# Mutating a minibinder against phosphoglycerate mutase

The binder covers a mixed surface on phosphoglycerate mutase from Pseudobdellovibrionaceae. A loop near the target's N-terminus displays isoleucine, methionine and phenylalanine side chains. Nearby lies a polar region with basic residues, bordered by a short stretch that carries a tyrosine and acidic groups.

Target sequence: MKCVLFRHAHKGIMPFEDPELSLQGFEQAARLMDEVTLSRLPIPTLLYVSPKRRTSQTLYPLSKMHHLNLQVCPELDQHSHSESLQEFRQRIQKWLDEVSATTDKNAVIFMCTHYDWIEEAMSLINCDRDLNTFEFSHWHPTQYVVFDIQDDLWKFVRKGTAK

Starting binder, a helical protein of 73 residues: MVRYSEEEEEMFAEADEVVATAPPEELRAALAEVLPDLDRDDLADLADNPGEAGEDILRSVGYVILLARAARQ

Predicted complex (target, then binder):
């Protein structure tokens, strides 16, 4: 099976409680369709997003292109004010274990989340290469990483971004 | 192309003008409300694109000032 982690597209300022994408962010989200059309991303079968509107907005063009629902997963939310770093890391690890336990070998799972989530996930993923390097420590809006998952091993395929 | 609405454009212009003209005490008070709400994503954007991200932060400051002024009436 395949898994793709996305940082959401560029965040705007309004509404303050849950900012939507900026104008630039909506353009980035639209360009993700090209990443699939040009075969830089695999064709998704499942779309997971965090509770923040900006993550749904990032994958919305793909959801329409492929006729898939956006599934809201609280597990993908950014670090909560109410949880310690260790609780945050445990939440991420549990989610990664659940993804690895997926039995559908044909699943292609897109997960749109936040910089801090991906930053911690890079230190938690059981990967065939070292993810504790500069390449995996910086995540621009819409940057993504593709993994091929076999038996709890996340094989690195590619890191990319919407252009 | 995605465009901002006329209302959004007017709000941005008003926020930008307020930041440019507000007295220092209003600016400090608004910054004190905005800065703690910046998350890891905001800080990363500021480090990578300080001009663009800085403008977004200043618009937030302007909006906070406008809300505070409205609340005093």
């Amino acid at each position: 099976m395949k898994c793709v982690l996305f940082r959401h597209a560029h965040k705007g300022i309004m509404p303050f409680e849950d900012p939507e994408l900026s104008l630039q962010g909506f353009e980035q989200a639209a360009r993700l369709m090209d990443e699939v059309t040009l075969s830089r991303l695999p064709i998704p079968t499942l779309l997971y997003v965090s509770p923040k509107r900006r993550t749904s907005q990032t994958l919305y063009p793909l959801s329409k292109m492929h006729h898939l629902n956006l599934q809201v997963c609280p597990e993908l939310d950014q670090h909560s004010h109410s949880e310690s770093l260790q609780e945050f890391r445990q939440r991420i690890q549990k989610w990664l274990d659940e993804v690895s336990a997926t039995t559908d070998k044909n699943a292609v799972i897109f997960m749109c989340t936040h910089y801090d989530w991906i930053e911690e996930a890079m230190s938690l993923i059981n990967c065939d290469r070292d993810l504790n390097t500069f390449e995996f420590s910086h995540w621009h809006p819409t940057q993504y990483v593709v993994f091929d998952i076999q038996d709890d091993l996340w094989k690195f395929v590619r890191k990319g971004t919407a252009k | 192309m995605v465009r901002y609405s006329e209302e959004e454009e007017e709000m941005f212009a008003e926020a930008d003008e307020v930041v440019a003209t507000a007295p220092p005490e209003e600016l400090r008070a608004a910054l004190a409300e905005v800065l703690p709400d910046l998350d890891r994503d905001d800080l990363a954007d500021l480090a990578d694109n300080p001009g663009e991200a800085g403008e977004d932060i200043l618009r937030s400051v302007g909006y906070v000032i406008l809300l505070a002024r409205a609340a005093r009436q």

Every structure and every effect on binding described here comes from prediction, and none has been measured.

At the outset, binder F12 and helix 4 lie against the target's hydrophobic loop, I13 to F16. Binder D39, D41, D42 and D45 face target R7, K11 and R54, while the binder's N-terminus rests on target L23. Each trial mutates the incumbent, the best design so far, and is compared with it.

## Trial 1: V2I/D41W/D56H

With V2I/D41W/D56H, the modelled interface deteriorates. In the incumbent, binder V2 sits against target L23, and D56 in helix 4 against target I13. Binder D41, in helix 3, forms a salt bridge with target R7 and hydrogen bonds to target H8 and the Y115 backbone.

The variant cannot be placed reliably, so its contacts are unknown. A bulky, neutral tryptophan seems a poor substitute for that carboxylate, although any of the three mutations could contribute.

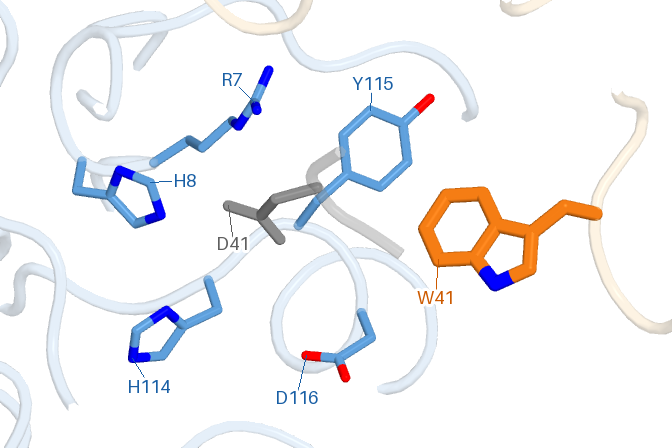
Binder D41W, overlaid on the incumbent's pose near target R7, H8 and Y115, with the old side chain gray, the new one orange and target residues blue. The close-ups each come from a single predicted structure, whose polar contacts are dashed; some don't hold up in repeat predictions, and the text doesn't count them.

## Trial 2: R40F

R40F causes the modelled interface to deteriorate. Binder R40, in helix 3, lies along target Y115 and D116 and pairs with target E119. Phenylalanine might suit the tyrosine, but it offers nothing to the acids. No dependable pose emerges, plausibly because the complementary charge is gone.

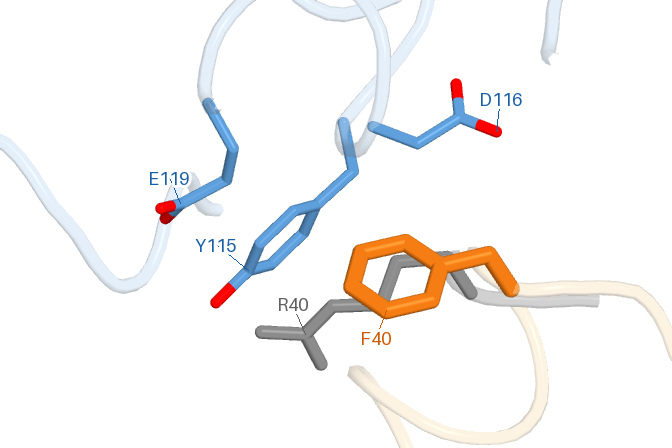
Binder R40F beside target Y115, D116 and E119.

## Trial 3: M1H/D45W

The modelled interface deteriorates under M1H/D45W. Binder M1 only grazes target E27, whereas D45 in helix 3 forms a salt bridge with target R7. The variant's placement is uncertain. Replacing that acid with a large ring is the likelier cause, but the mutations are not tested separately.

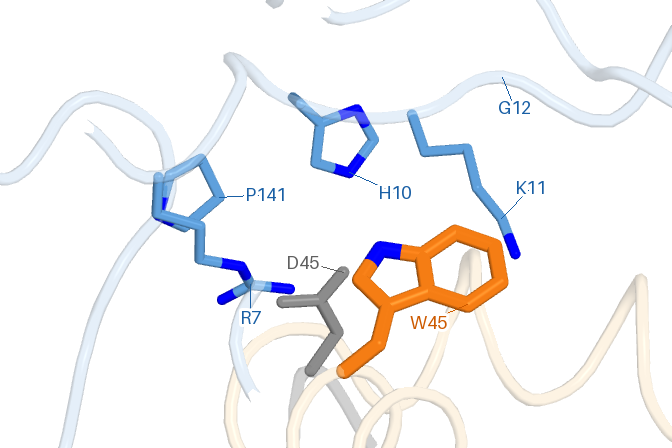
Binder D45W with target R7, H10, K11, G12 and P141.

## Trial 4: P36R

P36R improves the modelled interface greatly. The proline, in binder helix 2, has no persistent contact with the target, and the arginine merely brushes target H81. Binder R40 also settles against its salt-bridge partner, target E119.

These small changes hardly account for so large a gain. Removing proline may ease the helix backbone just ahead of the acidic residues, though that is conjecture. This variant becomes the incumbent.

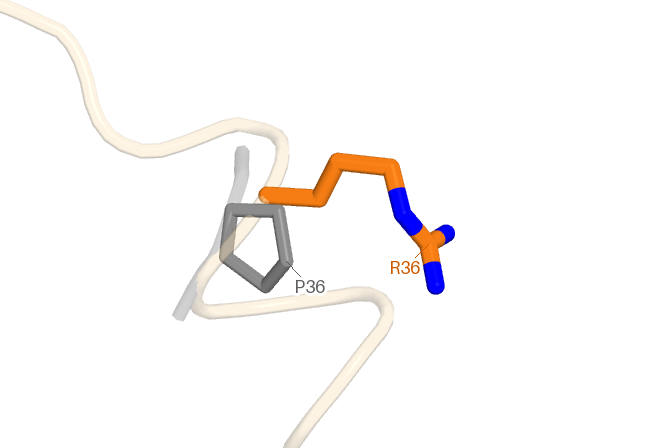
Binder P36R, with no target residue near enough to be drawn.

## Trial 5: D37R

With D37R, the modelled interface improves. Position 37, in binder helix 2, rests on target F16 both before and after, while binder R40 gives up its packing against target E119. Arginine's long chain and flat, cationic end may suit an aromatic ring better than a carboxylate does. D37R is carried forward.

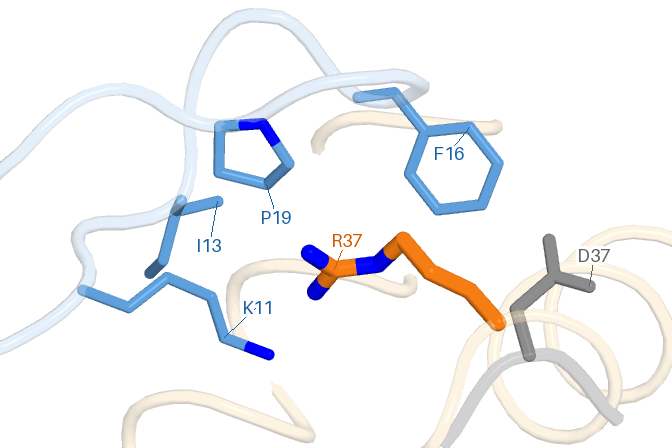
Binder D37R near target K11, I13, F16 and P19.

## Trial 6: E8P/D41L

E8P/D41L makes the modelled interface deteriorate sharply. Binder E8 lies against target M14 in the incumbent, and D41 holds target R7, H8 and the Y115 backbone. The variant has no trustworthy pose.

Leucine's side chain can form neither a salt bridge nor a hydrogen bond, and proline may distort helix 1. Both nonpolar replacements of D41 accompany losses, although neither is tested alone.

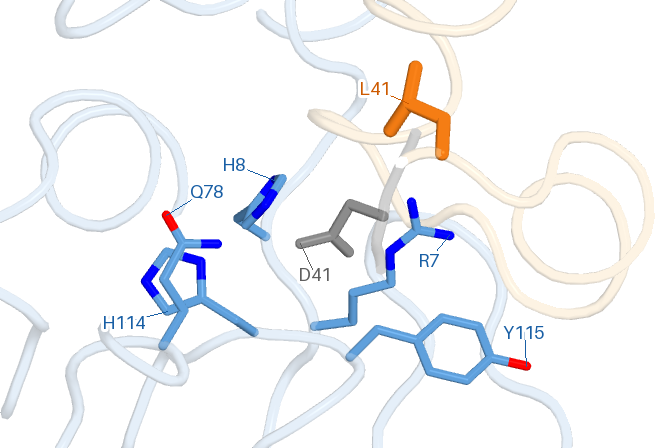
Binder D41L, overlaid on the incumbent's pose among target R7, H8, Q78, H114 and Y115.

## Trial 7: M11H

The modelled interface deteriorates with M11H. Histidine, in binder helix 1, lies against target M14 just as methionine does, and the contact changes appear elsewhere. Binder D39 loses its salt bridges to target K11 and R54, and binder R40 leaves target Y115 while gaining a bridge to E120. Binder Y4 and D41 gain packing on target G12 and Y115, respectively, but this apparently does not compensate.

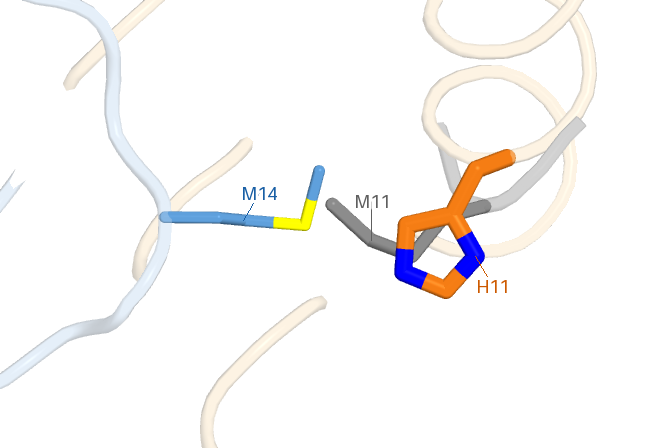
Binder M11H next to target M14.

## Trial 8: L46F/S60M/V61I

L46F/S60M/V61I improves the modelled interface. Binder positions 46, in helix 3, and 61, in helix 4, have no lasting target contact in either form. At position 60, serine scarcely reaches target I13, whereas methionine packs against it, a natural pairing of nonpolar side chains.

Binder D56 slips away from I13, but binder E7 meets target M14, and binder D41 adds a backbone hydrogen bond to target R7 and packing on H8. M60 offers the most visible explanation, yet the other mutations could help by adjusting the binder's own packing. All three pass into the incumbent.

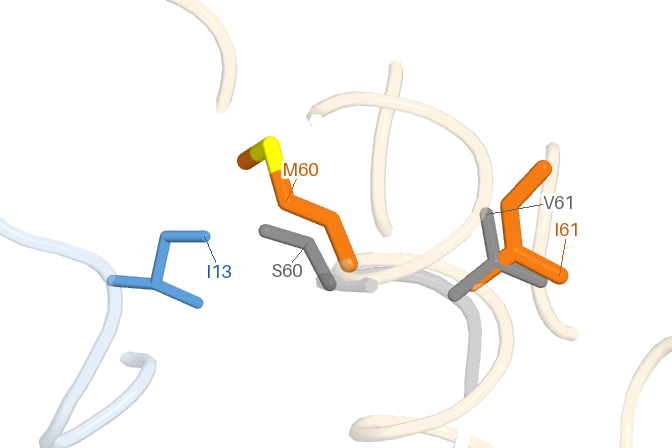
Binder S60M and V61I with target I13.

## Trial 9: D56Y

On introducing D56Y, the modelled interface deteriorates severely. Binder D56 now only skims target I13, and the tyrosine variant cannot be positioned with confidence. So marginal a contact does not explain the loss. The ring may be too large here, or the negative charge may matter indirectly.

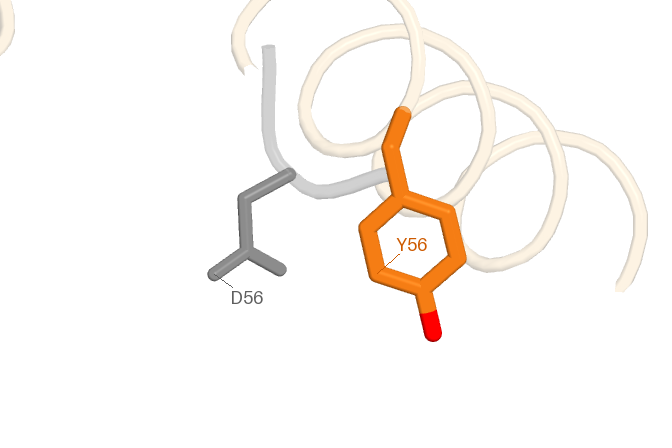
Binder D56Y overlaid on the incumbent's pose, with no target residue within drawing range.

## Trial 10: M11H/D56Y/L58A

M11H/D56Y/L58A brings a large deterioration of the modelled interface. Binder H11 keeps the contact with target M14, and position 58 in helix 4 stays clear of the target. Y56 reaches further than aspartate, lying against target G12 and I13 and hydrogen bonding to the G12 backbone.

Other contacts shift as well. Binder R3 loses its backbone hydrogen bond to target L23, binder D39 its bridge to target R54, and binder E7 its contact with target M14. New hydrogen bonds from binder R3 and E8 to target Q24 and L23, and packing of binder V34 on target F16, seem insufficient to offset this.

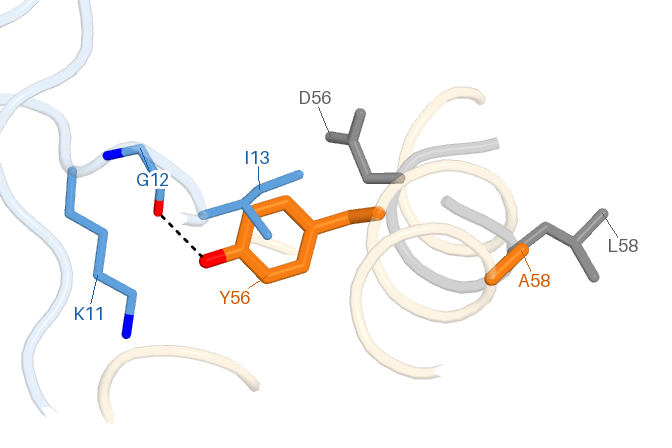
Binder D56Y and L58A near target K11, G12 and I13.

## Trial 11: D45T

After D45T, the modelled interface deteriorates markedly. Binder D45 pairs with target R7, while the neutral threonine only grazes target R7, H10 and K11. The surrounding charges change partners: binder D41 takes over target K11 and R54 from D39, and binder R40 gains target E120. Binder E7 also leaves target M14.

Since both a small polar residue and, in trial 3, a large aromatic one accompany losses, the charge at position 45 is probably what matters.

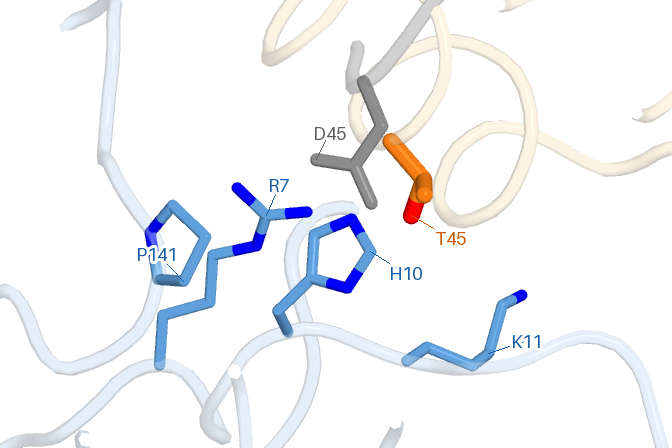
Binder D45T facing target R7, H10, K11 and P141.

## Trial 12: M11H/D56Y

The modelled interface deteriorates steeply with M11H/D56Y. Binder H11 still meets target M14, and Y56 again contacts target I13 and the G12 backbone. Binder V34 gains target F16 and binder R40 gains target E120, but the same R3, E7 and D39 contacts disappear as in trial 10.

L58A is therefore not needed for the loss. Tyrosine at position 56 accompanies a large decline in every background tried, even where it adds contacts of its own.

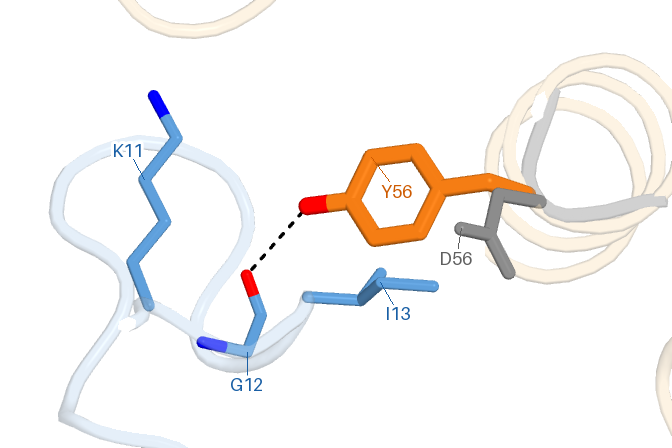
Binder D56Y alongside target K11, G12 and I13.

## Trial 13: E7R

E7R leaves the modelled interface essentially unchanged. Glutamate at this position in binder helix 1 lies against target M14, and arginine makes only a glancing contact with it. Neither the charge nor this contact seems important, and the incumbent keeps E7.

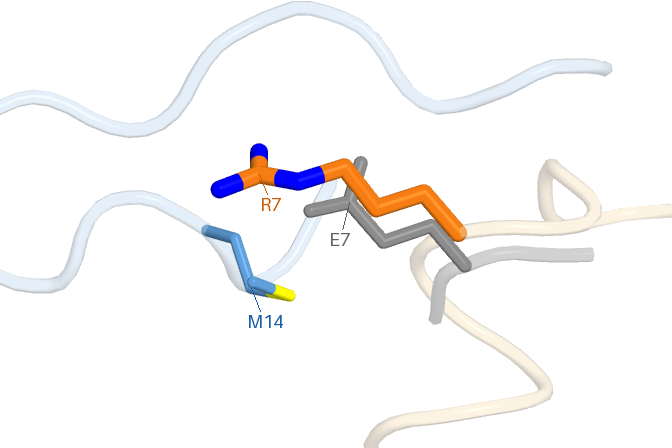
Binder E7R near target M14.

## Trial 14: M11H/A15F

With M11H/A15F, the modelled interface improves. Both positions lie in binder helix 1. H11 preserves the contact with target M14, and F15 reaches the same residue, which alanine does not. An aromatic face is generally a good partner for methionine's polarizable side chain. Binder E7 leaves M14, but binder S5 gains target L23, and binder D56 and R59 close onto target I13.

Because M11H alone is unfavorable in trial 7, F15 is the likelier source of the gain. However, the background has changed since then, and A15F is not tested alone. Both mutations are carried forward.

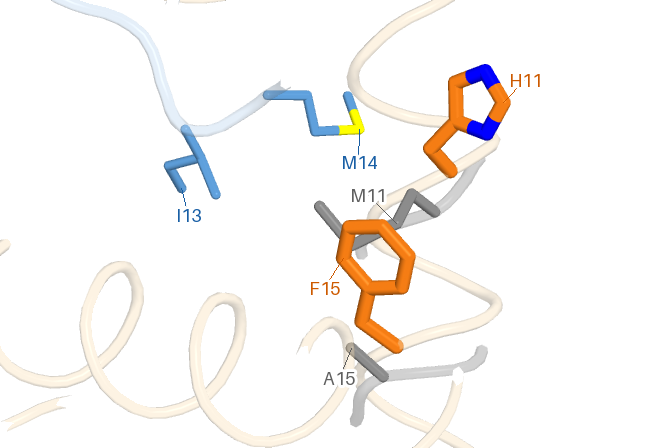
Binder M11H and A15F with target I13 and M14.

## Trial 15: R40K/M60V

Under R40K/M60V, the modelled interface deteriorates. Binder K40 retains the salt bridge to target E119 and the contact with D116, but lacks arginine's packing on Y115 and E119. Binder V60 still meets target I13 and adds F16.

Binder F15 and D48 gain target I13 and H138, respectively, while binder S5 loses target L23, D39 its bridge to R54, and D41 its packing on H8. Arginine's broad end may matter beyond its charge, though the valine could share responsibility.

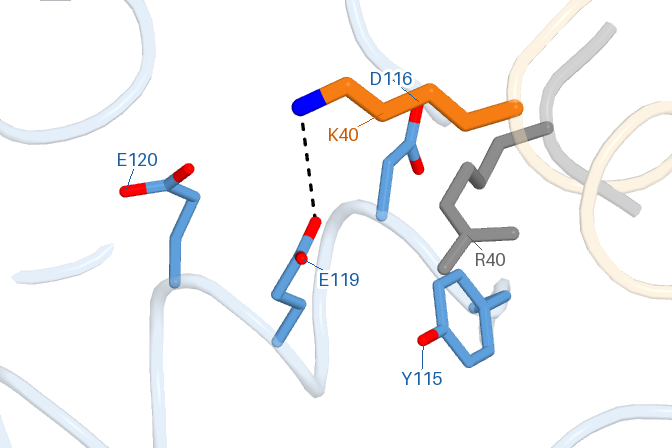
Binder R40K beside target Y115, D116, E119 and E120.

## Trial 16: R3N

R3N makes the modelled interface deteriorate substantially. Binder R3, in the N-terminal loop, forms backbone-to-backbone hydrogen bonds with target L23 and Q24, whereas N3 scarcely meets either. Binder D56 and R59 also lose target I13. Asparagine has the same backbone groups, so the effect is presumably indirect, perhaps through a different preferred loop conformation.

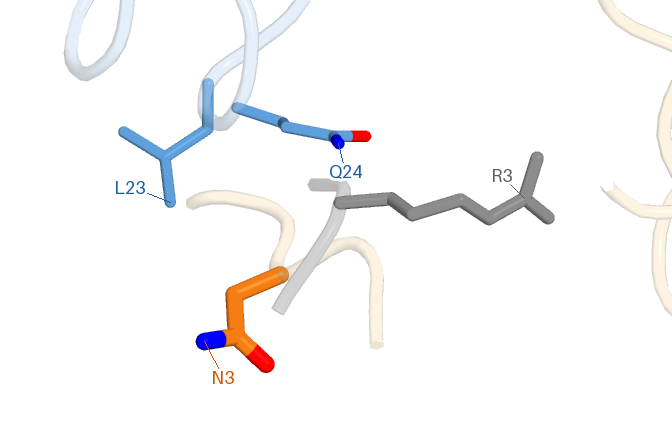
Binder R3N with target L23 and Q24.

## The resulting design

The best design is the incumbent from trial 14, carrying M11H/A15F/P36R/D37R/L46F/S60M/V61I. Its interface is modelled with confidence and improves greatly on that of the starting design.

Final sequence: MVRYSEEEEEHFAEFDEVVATAPPEELRAALAEVLRRLDRDDLADFADNPGEAGEDILRMIGYVILLARAARQ

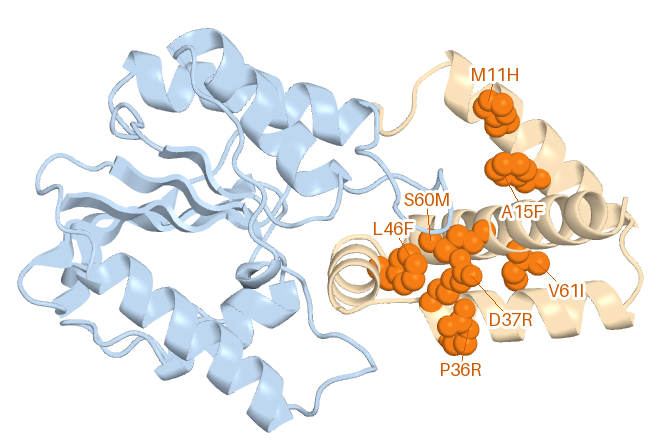
The whole final complex, with the target pale blue, the binder pale orange and side chains that differ from the start as orange spheres.

## What this target wants from a binder

The predictions favor keeping the binder's acidic cluster, with D41 and D45 against target R7, D39 against K11 and R54, and D42 against K11. Evidence is most direct for D45, while D42 is untested. Next to these acids, binder position 40 does best with arginine, which combines a charge for target E119 with packing on Y115.

Around target I13, M14 and F16, the favored design presents aromatic or nonpolar side chains at binder positions 12, 15, 60, 63, 64 and 67, together with R37. It keeps R3, whose backbone pairs with target L23 and Q24, and prefers arginine to proline at binder position 36. Binder position 7 tolerates either charge.

The models disfavor neutral replacements at binder positions 40 and 45, and probably 41, as well as asparagine at 3 and tyrosine at 56. Added nonpolar contact appears most useful where it leaves the existing salt bridges and backbone hydrogen bonds intact.